# Fitting a helical minibinder to an iron-sulfur protein

How do you cover a greasy patch without stranding the polar groups around it? This site on a (2Fe-2S)-binding protein mixes exposed aliphatic side chains with open backbone groups and charged residues. A binder gains by burying the hydrophobic surface, but pays for any hydrogen bond to water that it removes and fails to replace.

The target sequence: MNIEITINGKLIKREVPVNRRLLDFLRDDLGLKGTKYGCDQGECGACSIILNDKIVTSCIILMAQIPPDSTVLTIEGKDQILQLIQEKFKEFGAAQCGACTPGVIMAATSLLHLNPKANQEEIEEGLCGVLCRCTGYTKIYDAIKEAQKQL

The starting binder, 76 residues with three helices: PSEEERRERRRELRRYLIEALKNRREYEVVRDFQNRQIERLERRPGSRSKAHRYNLEYYMEMMEAVEERLEEFRSQ

Here is the predicted structure of the unmutated complex.
């Protein structure tokens, strides 16, 4: 099938198999390896990216499901909130594990785009879809709250 | 969104699918994948994450267009 999609601000046109997942397209077809494999069942959130301004798990979305007017933001993309969150995660040591950190960063980016003044409860809800066993959530929450001060 | 906005979106998705998918078998591949994921997601009702909800919205929106095309093939 022929697909047309904007990924990280670039219009991409490719021919792909009908069963091509968004996760595999990003990693294998485009070489954007910052989006990580996880459970492949939409449960762990490691593969999370922003599709049309909404956080989704890319491992359970086919390219065939994505209309050509769609946009994707991954961790490799340029976005003010994304860059700020990456900076604060580094500063606070909130990025201990390469497997879950990209998904957490994308969920936090989506959260702050929708609710830049999110309180603690709202931050917890925004991140509950991404399972992280290696980084204490306290550091993650502190990094997000510091990013909020600069919005 | 209004009822008219939903109808227009569905027509737009149908036009896209007609150009993107070549035959009945390709529509069946998409439908079967979507049904499998919807079933999996519904079996986990305790997962209230935004990603869970947004993934479901994507499937429901596209599913209607895919099923309409499959029904057109059956009527031939």
């Amino acid at each position: 099938m022929n697909i047309e999609i904007t990924i990280n601000g670039k219009l991409i046109k490719r021919e792909v198999p009908v069963n091509r997942r968004l996760l595999d397209f990003l990693r294998d077809d485009l070489g954007l390896k910052g989006t990580k494999y996880g459970c492949d069942q939409g449960e762990c959130g490691a593969c999370s990216i922003i599709l049309n301004d909404k956080i989704v798990t890319s491992c359970i979305i086919l390219m065939a499901q994505i209309p050509p007017d769609s946009t994707v933001l991954t961790i490799e993309g340029k976005d003010q909130i994304l860059q700020l969150i990456q900076e604060k995660f580094k500063e606070f040591g909130a990025a201990q594990c390469g497997a879950c950190t990209p998904g957490v960063i994308m969920a936090a980016t989506s959260l702050l785009h929708l609710n830049p003044k999110a309180n603690q409860e709202e931050i917890e809800e925004g991140l509950c879809g991404v399972l992280c066993r290696c980084t204490g959530y306290t550091k993650i929450y502190d990094a997000i709250k510091e990013a909020q001060k600069q919005l | 969104p209004s009822e008219e906005e939903r109808r227009e979106r569905r027509r737009e998705l149908r036009r896209y699918l007609i150009e993107a998918l070549k035959n009945r078998r390709e529509y069946e591949v998409v439908r079967d994948f979507q049904n499998r994921q919807i079933e999996r997601l519904e079996r986990r009702p305790g997962s209230r994450s935004k990603a869970h909800r947004y993934n479901l919205e994507y499937y429901m929106e596209m599913m209607e267009a895919v099923e309409e095309r499959l029904e057109e093939f059956r009527s031939q």

Every structure and outcome here is a computed prediction, with no lab measurement behind it. Each design changes the running best, initially the starting binder, and its changes are kept only if it comes out ahead.

## 1. F33V+M62I

Binder F33, on helix 2, rests against target I60 and L62, while M62, on helix 3, meets target Q65. Does binding get worse or better with F33V+M62I?

Prediction: Much worse, most likely.

No reliable bound arrangement emerges, so there are no new contacts to read. Both replacements are shorter and β-branched, and may fail to cover the hydrophobic center.

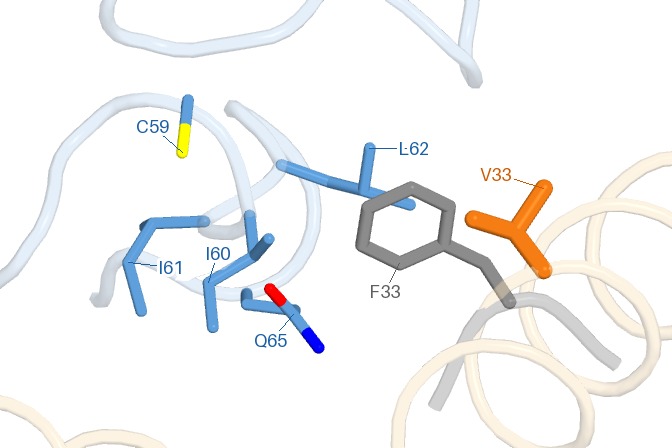
F33V near target I60, L62 and Q65, with the old side chain gray, the new one orange and target residues blue. Throughout, dashed lines are the polar contacts of just the one model drawn; a bond that most other predictions lack is treated as absent in the text.

## 2. Q37H+Y54A

Q37, on helix 2, touches target I60, and Y54, on helix 3, lies against target K54 and I55. Would Q37H+Y54A outcompete the running best?

Prediction: Yes, plausibly it would, and it becomes the running best.

H37 keeps target I60, A54 keeps only target K54, and binder V29, F33 and Q34 all gain contacts. Removing the bulky tyrosine may let the helices settle, though the histidine could equally be responsible.

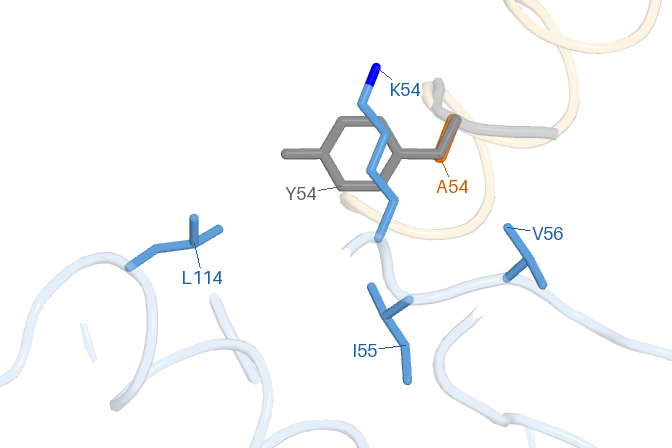
Y54A beside target K54, I55 and V56.

## 3. V29S+H37M

On helix 2, V29 contacts target V18 and N19, and H37 contacts target I60. If the binder carried V29S+H37M, would binding get stronger?

Prediction: No, it is expected to weaken sharply.

M37 still reaches target I60, but S29 holds no lasting contact. Losing hydrophobic cover over target V18 is a plausible cause.

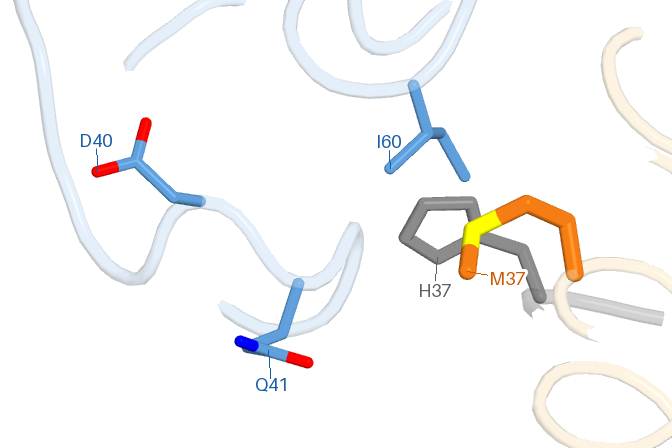
H37M near target D40, Q41 and I60.

## 4. V29I+M62F

Binder V29 sits on target V18 and N19, and binder M62 on target Q65. Is the V29I+M62F version a better binder than the running best?

Prediction: Yes, it is modelled as the better binder, and both changes are kept.

I29 retains both partners, F62 spans target A64 and Q65, and binder L21 and V30 join in around target V18. Larger hydrophobic side chains probably fill the interface more fully, although binder Y16 loses its backbone hydrogen bonds to the target.

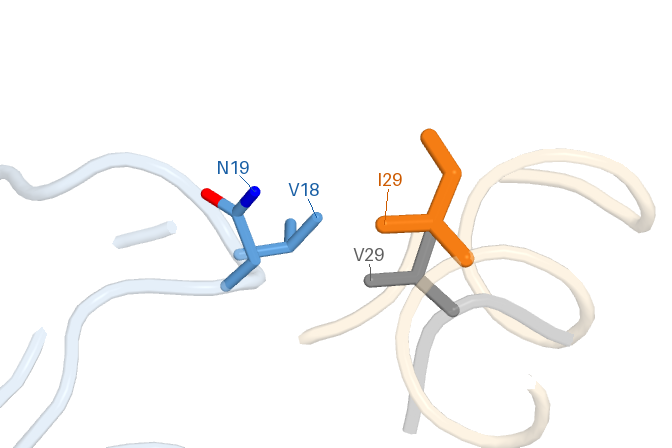
V29I beside target V18 and N19.

## 5. Y16F+Y58F

Y16, on helix 1, touches target P68. Y58, on helix 3, covers target L51 and V56 and hydrogen-bonds to target N52. Would Y16F+Y58F be preferred for engaging the target?

Prediction: No, neither version is expected to bind better.

F16 adds target M1, A64 and P67, while F58 keeps its packing without the hydrogen bond. The rings may matter more than the hydroxyls, or a gain may offset a loss.

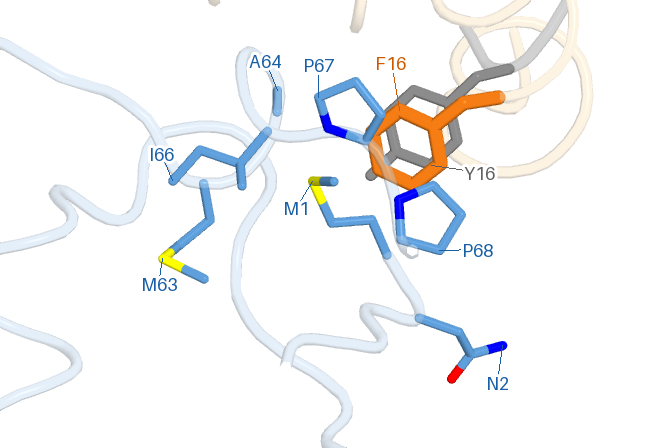
Y16F among target M1, A64, P67 and P68.

## 6. N55K+Y59H

On helix 3, N55 hydrogen-bonds to the backbone and side chain of target T57 and nestles against target V56 and I60. Y59 grazes target Q65. Does N55K+Y59H make binding worse or better?

Prediction: Far worse, most likely.

H59 gains a hydrogen bond to target Q65 and meets target I60 and I61, but K55 retains only target V56. The likely cost is the lost T57 bonds, since lysine cannot mimic a short amide that both donates and accepts.

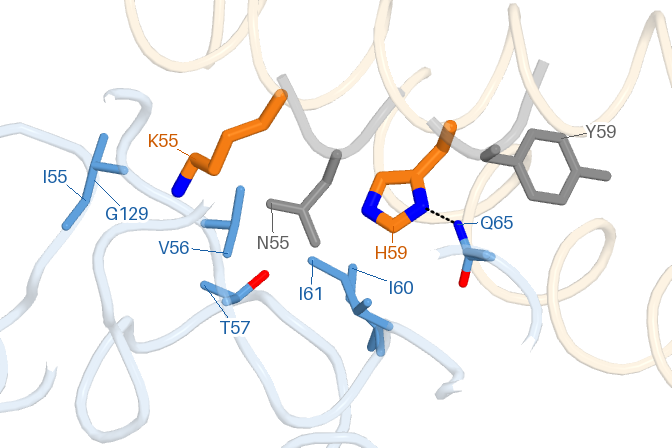
N55K+Y59H near target V56, T57, I60 and Q65.

## 7. E3A+N55R

E3, on helix 1, has no stable target partner, while N55 is bonded to target T57. Would E3A+N55R outcompete the running best?

Prediction: No, it is expected to lose badly.

A3 stays out of contact, R55 only brushes target I55 and V56, and the binder shifts position. A second long cation faring poorly suggests that this spot suits a compact amide.

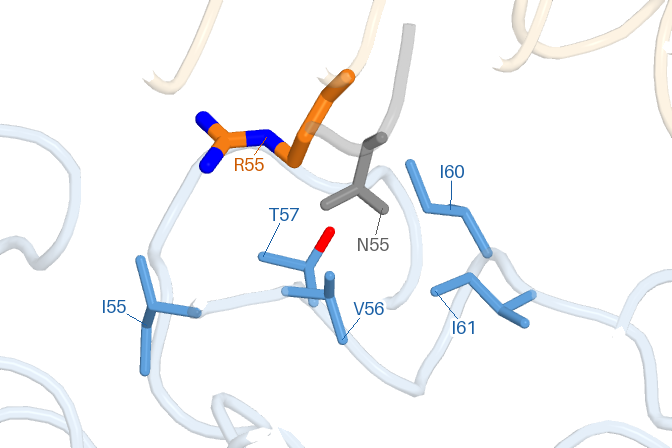
N55R near target I55, V56 and T57.

## 8. L41V+S49T

L41, on helix 2, skims target I60, and loop residue S49 touches target C128. Would L41V+S49T strengthen binding?

Prediction: No, modelled binding weakens instead.

V41 remains marginal and T49 adds target G129, while binder N55 loses its packing against target T57. These small differences do not clearly explain the decline.

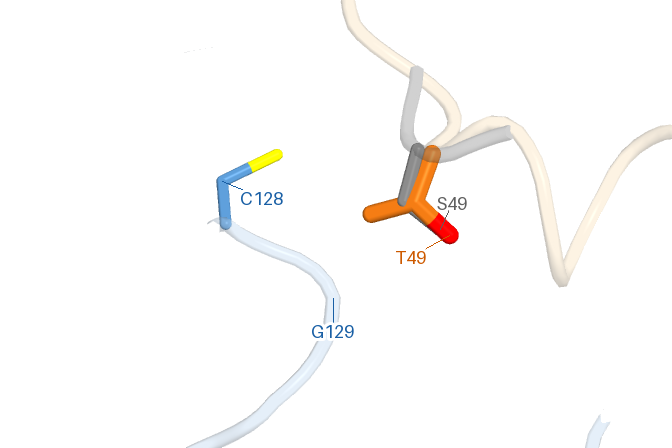
S49T beside target C128 and G129.

## 9. I29L+E57I

I29 contacts target V18 and N19, and E57, on helix 3, forms a salt bridge with target K54. Is I29L+E57I a better binder?

Prediction: No, it is computed to be poorer.

L29 reaches only target V18, and I57 finds no regular partner. The missing charge pair is a likely cost, though the altered branching at 29 may contribute.

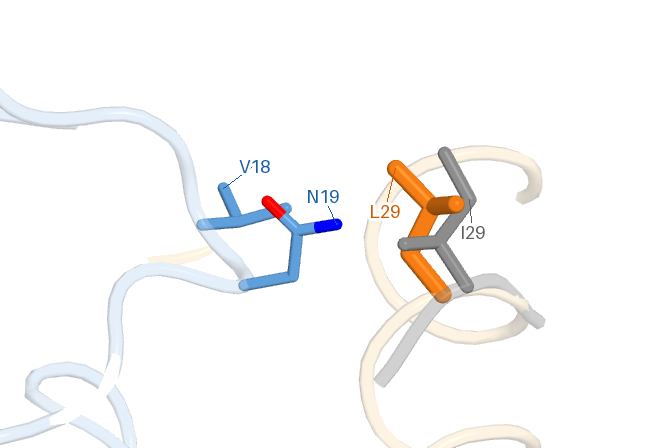
I29L beside target V18 and N19.

## 10. Y59R+F62M

Y59 lightly touches target Q65, while F62 covers target A64 and Q65. Would Y59R+F62M be preferred over the running best?

Prediction: No, the running best is expected to bind far better.

R59 hydrogen-bonds to the backbone of target I60, but binder Q34 loses its own bond there, and M62 gives up target A64. Placing a charge by the hydrophobic center while removing a ring may cost twice over.

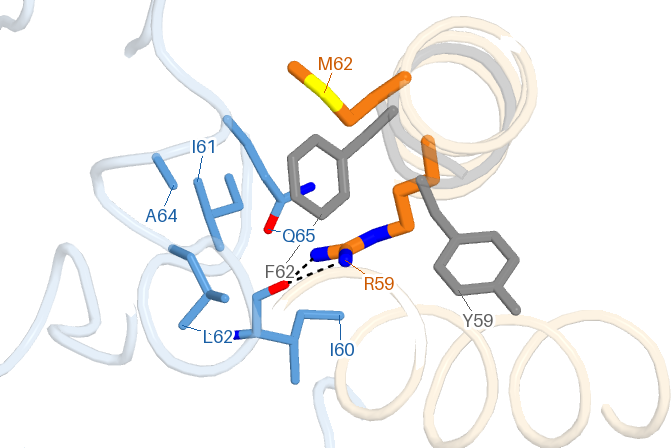
Y59R+F62M near target I60, A64 and Q65.

## 11. R6F+Q34S

R6, on helix 1, makes no lasting contact. Q34, on helix 2, hydrogen-bonds to target Q65 and the backbone of target I60. Is binding worse or better with R6F+Q34S?

Prediction: Worse, most likely.

F6 finds no partner, and S34 keeps only the Q65 bond, while binder Y59 takes over the backbone bond. Binder I29, V30 and N55 each lose some packing, but the contacts single out no cause.

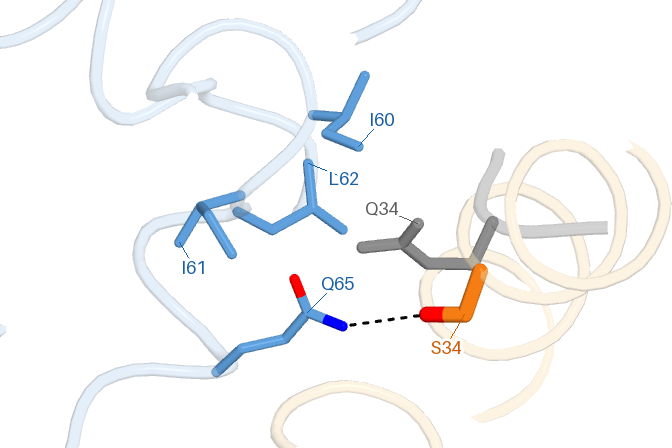
Q34S near target I60 and Q65.

## 12. Q34R+E57Q

Q34 links target I60 and Q65, and E57 pairs with target K54. Would Q34R+E57Q outcompete the running best?

Prediction: No, it is expected to lose by a wide margin.

R34 makes no stable contact, and neutral Q57 scarcely reaches target K54. Giving up the hydrogen bonds and the salt bridge together probably explains the drop.

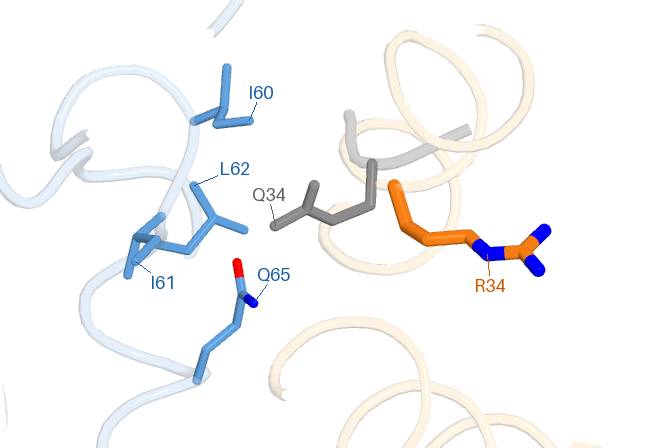
Q34R near target I60, L62 and Q65.

## 13. V30I+R40S

On helix 2, V30 sits against target V18 and L62, and R40 lies along target Q41 and hydrogen-bonds to it. With V30I+R40S, would binding get stronger?

Prediction: No, it is expected to weaken.

I30 trades target L62 for A64, and S40 bonds to target E43 instead of Q41. Isoleucine may fit less neatly, or serine may be too short to replace arginine's packing.

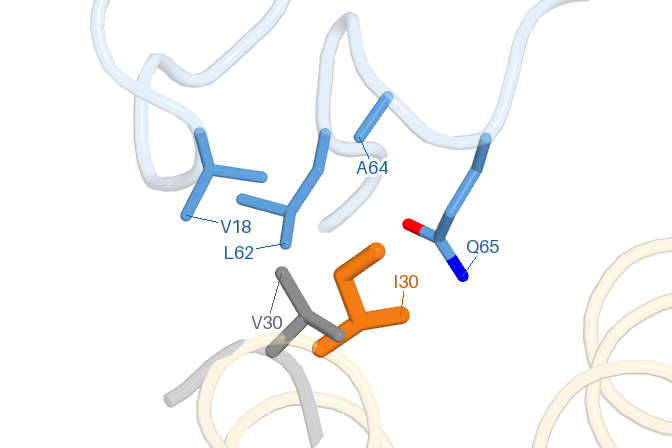
V30I among target V18, L62 and A64.

## 14. Q34S+Y59H

Q34 bonds to target Q65 and the target I60 backbone, while Y59 only skims Q65. Is Q34S+Y59H a better binder than the running best?

Prediction: Yes, it is modelled as better and becomes the running best.

S34 withdraws from the target, and H59 takes over both hydrogen bonds. Each change has appeared in a losing design with a different companion. They may cooperate here, with the small serine making room for histidine while binder N55 stays in place.

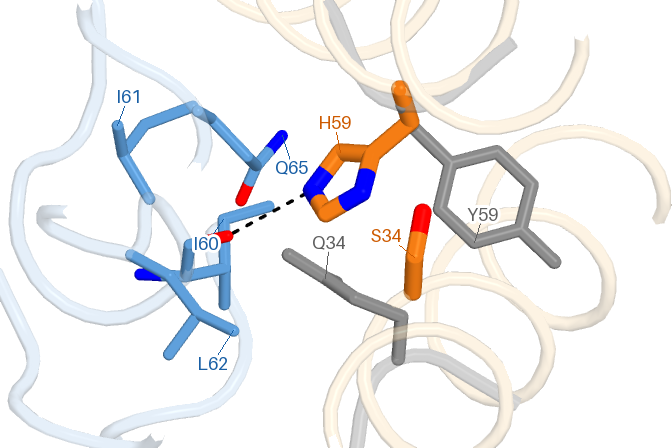
Q34S+Y59H near target I60 and Q65.

## 15. R6F+Y16F

R6 has no regular partner. Y16 now hydrogen-bonds to the backbone of target M63 and rests on target A64, I66, P67 and P68. Would R6F+Y16F be preferred?

Prediction: No, computed binding is about equal.

F6 remains unengaged. F16 loses the bond and target I66 but picks up target M1, apparently an even exchange.

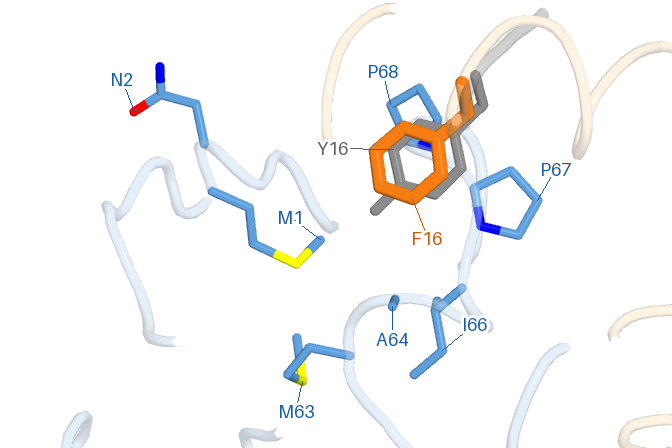
Y16F near target M1, M63, I66 and P68.

## 16. Y16F+R44A

Y16 lies along the target stretch from M63 to P68, and loop residue R44 touches target E43. Does Y16F+R44A make binding worse or better?

Prediction: Most likely neither.

F16 meets target M1, A64 and P68, and A44 loses touch with the target. Since Y16F keeps appearing in ties, the arginine's contact probably adds little.

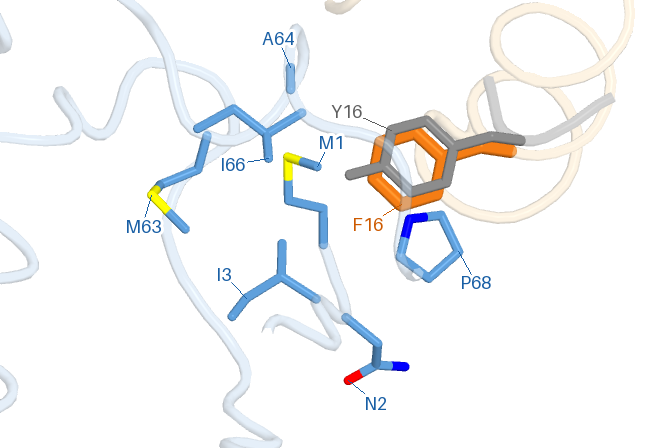
Y16F among target M1, A64 and P68.

## 17. A20W+L21V

A20, at the end of helix 1, touches target M1, and L21, in the following loop, touches target V18. Would A20W+L21V outcompete the running best?

Prediction: No, plausibly it would lose.

W20 extends to target N2 as well as M1, and V21 keeps target V18. The contacts do not explain the loss, though a large indole may fit awkwardly here.

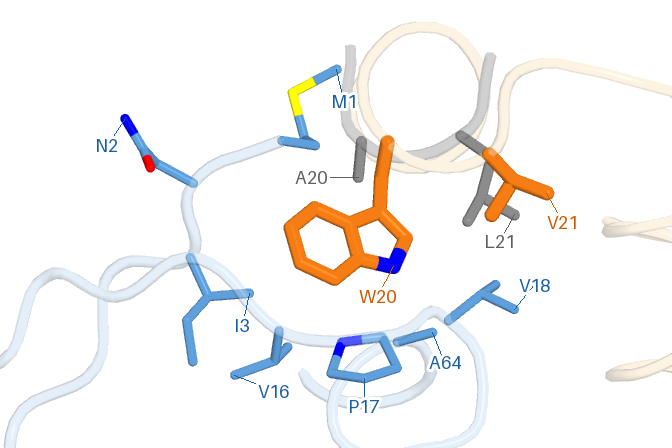
A20W+L21V near target M1, N2 and V18.

## 18. K50V+A51E

Early in helix 3, K50 grazes target I55 and A51 rests against it. Would K50V+A51E strengthen binding?

Prediction: No, modelled binding stays about the same.

Both new residues contact target I55, and E51 also reaches target T57 and G129. The cost of stripping water from glutamate may cancel the extra packing.

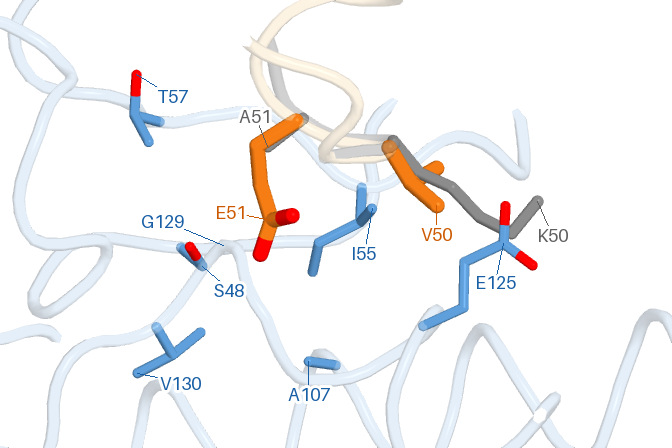
K50V+A51E near target I55, T57 and G129.

## 19. L17F+A54V

L17, on helix 1, just reaches target A64, and binder A54 touches target K54. Would L17F+A54V be preferred for engaging the target?

Prediction: No, the running best is expected to bind much better.

F17 remains marginal, while V54 adds target V56. Together with design 2, this suggests that position 54 favors a small, helix-friendly residue, though F17 could also disturb the binder's fold.

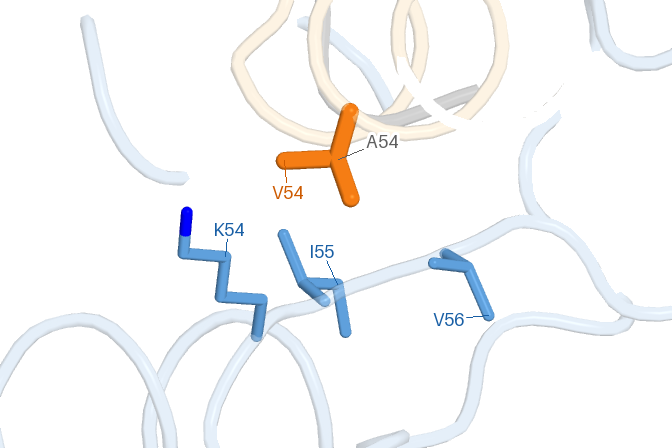
A54V beside target K54, I55 and V56.

## The overall best

Design 14 is the overall best, carrying V29I+Q34S+Q37H+Y54A+Y59H+M62F. It is predicted to bind far better than the starting binder, and its interface is modelled with confidence.

Its sequence: PSEEERRERRRELRRYLIEALKNRREYEIVRDFSNRHIERLERRPGSRSKAHRANLEYHMEFMEAVEERLEEFRSQ

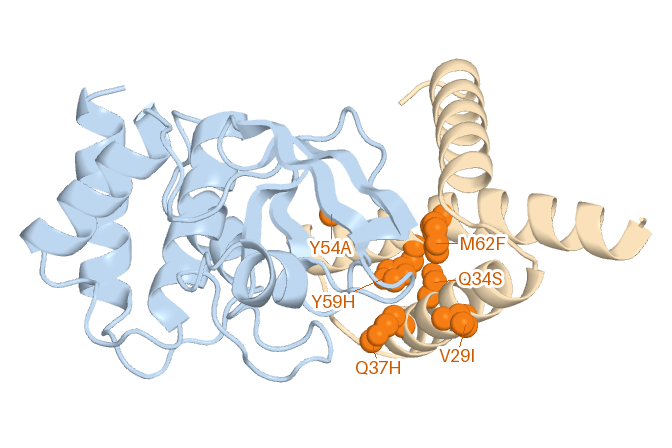
The final complex, with the target pale blue, the binder pale orange and side chains that differ from the start as orange spheres.

## What this target wants

The predictions favor broad cover of the hydrophobic center: binder F33 and H37 over target I60, V30 against target V18 and L62, and isoleucine next door at 29. Aromatic rings at binder 16, 58 and 62 extend that cover to target P68, L51 and A64, respectively. The hydroxyls at 16 and 58 appear dispensable.

They also favor well-placed polar groups: binder N55 bonded to target T57, and H59, paired with a small S34, bonded to target Q65 and the I60 backbone. Around these, binder E57 pairs with target K54, and R40 with target Q41. Binder positions 44, 50 and 51 look more tolerant.

Because changes come in pairs, single-position preferences remain inferences. Still, the predictions argue against long cations at binder 34, 55 or 59, shrinking 29, 33 or 62, removing the charge at 57, and adding bulk at 20 or 54. They favor fit over extra contact for its own sake.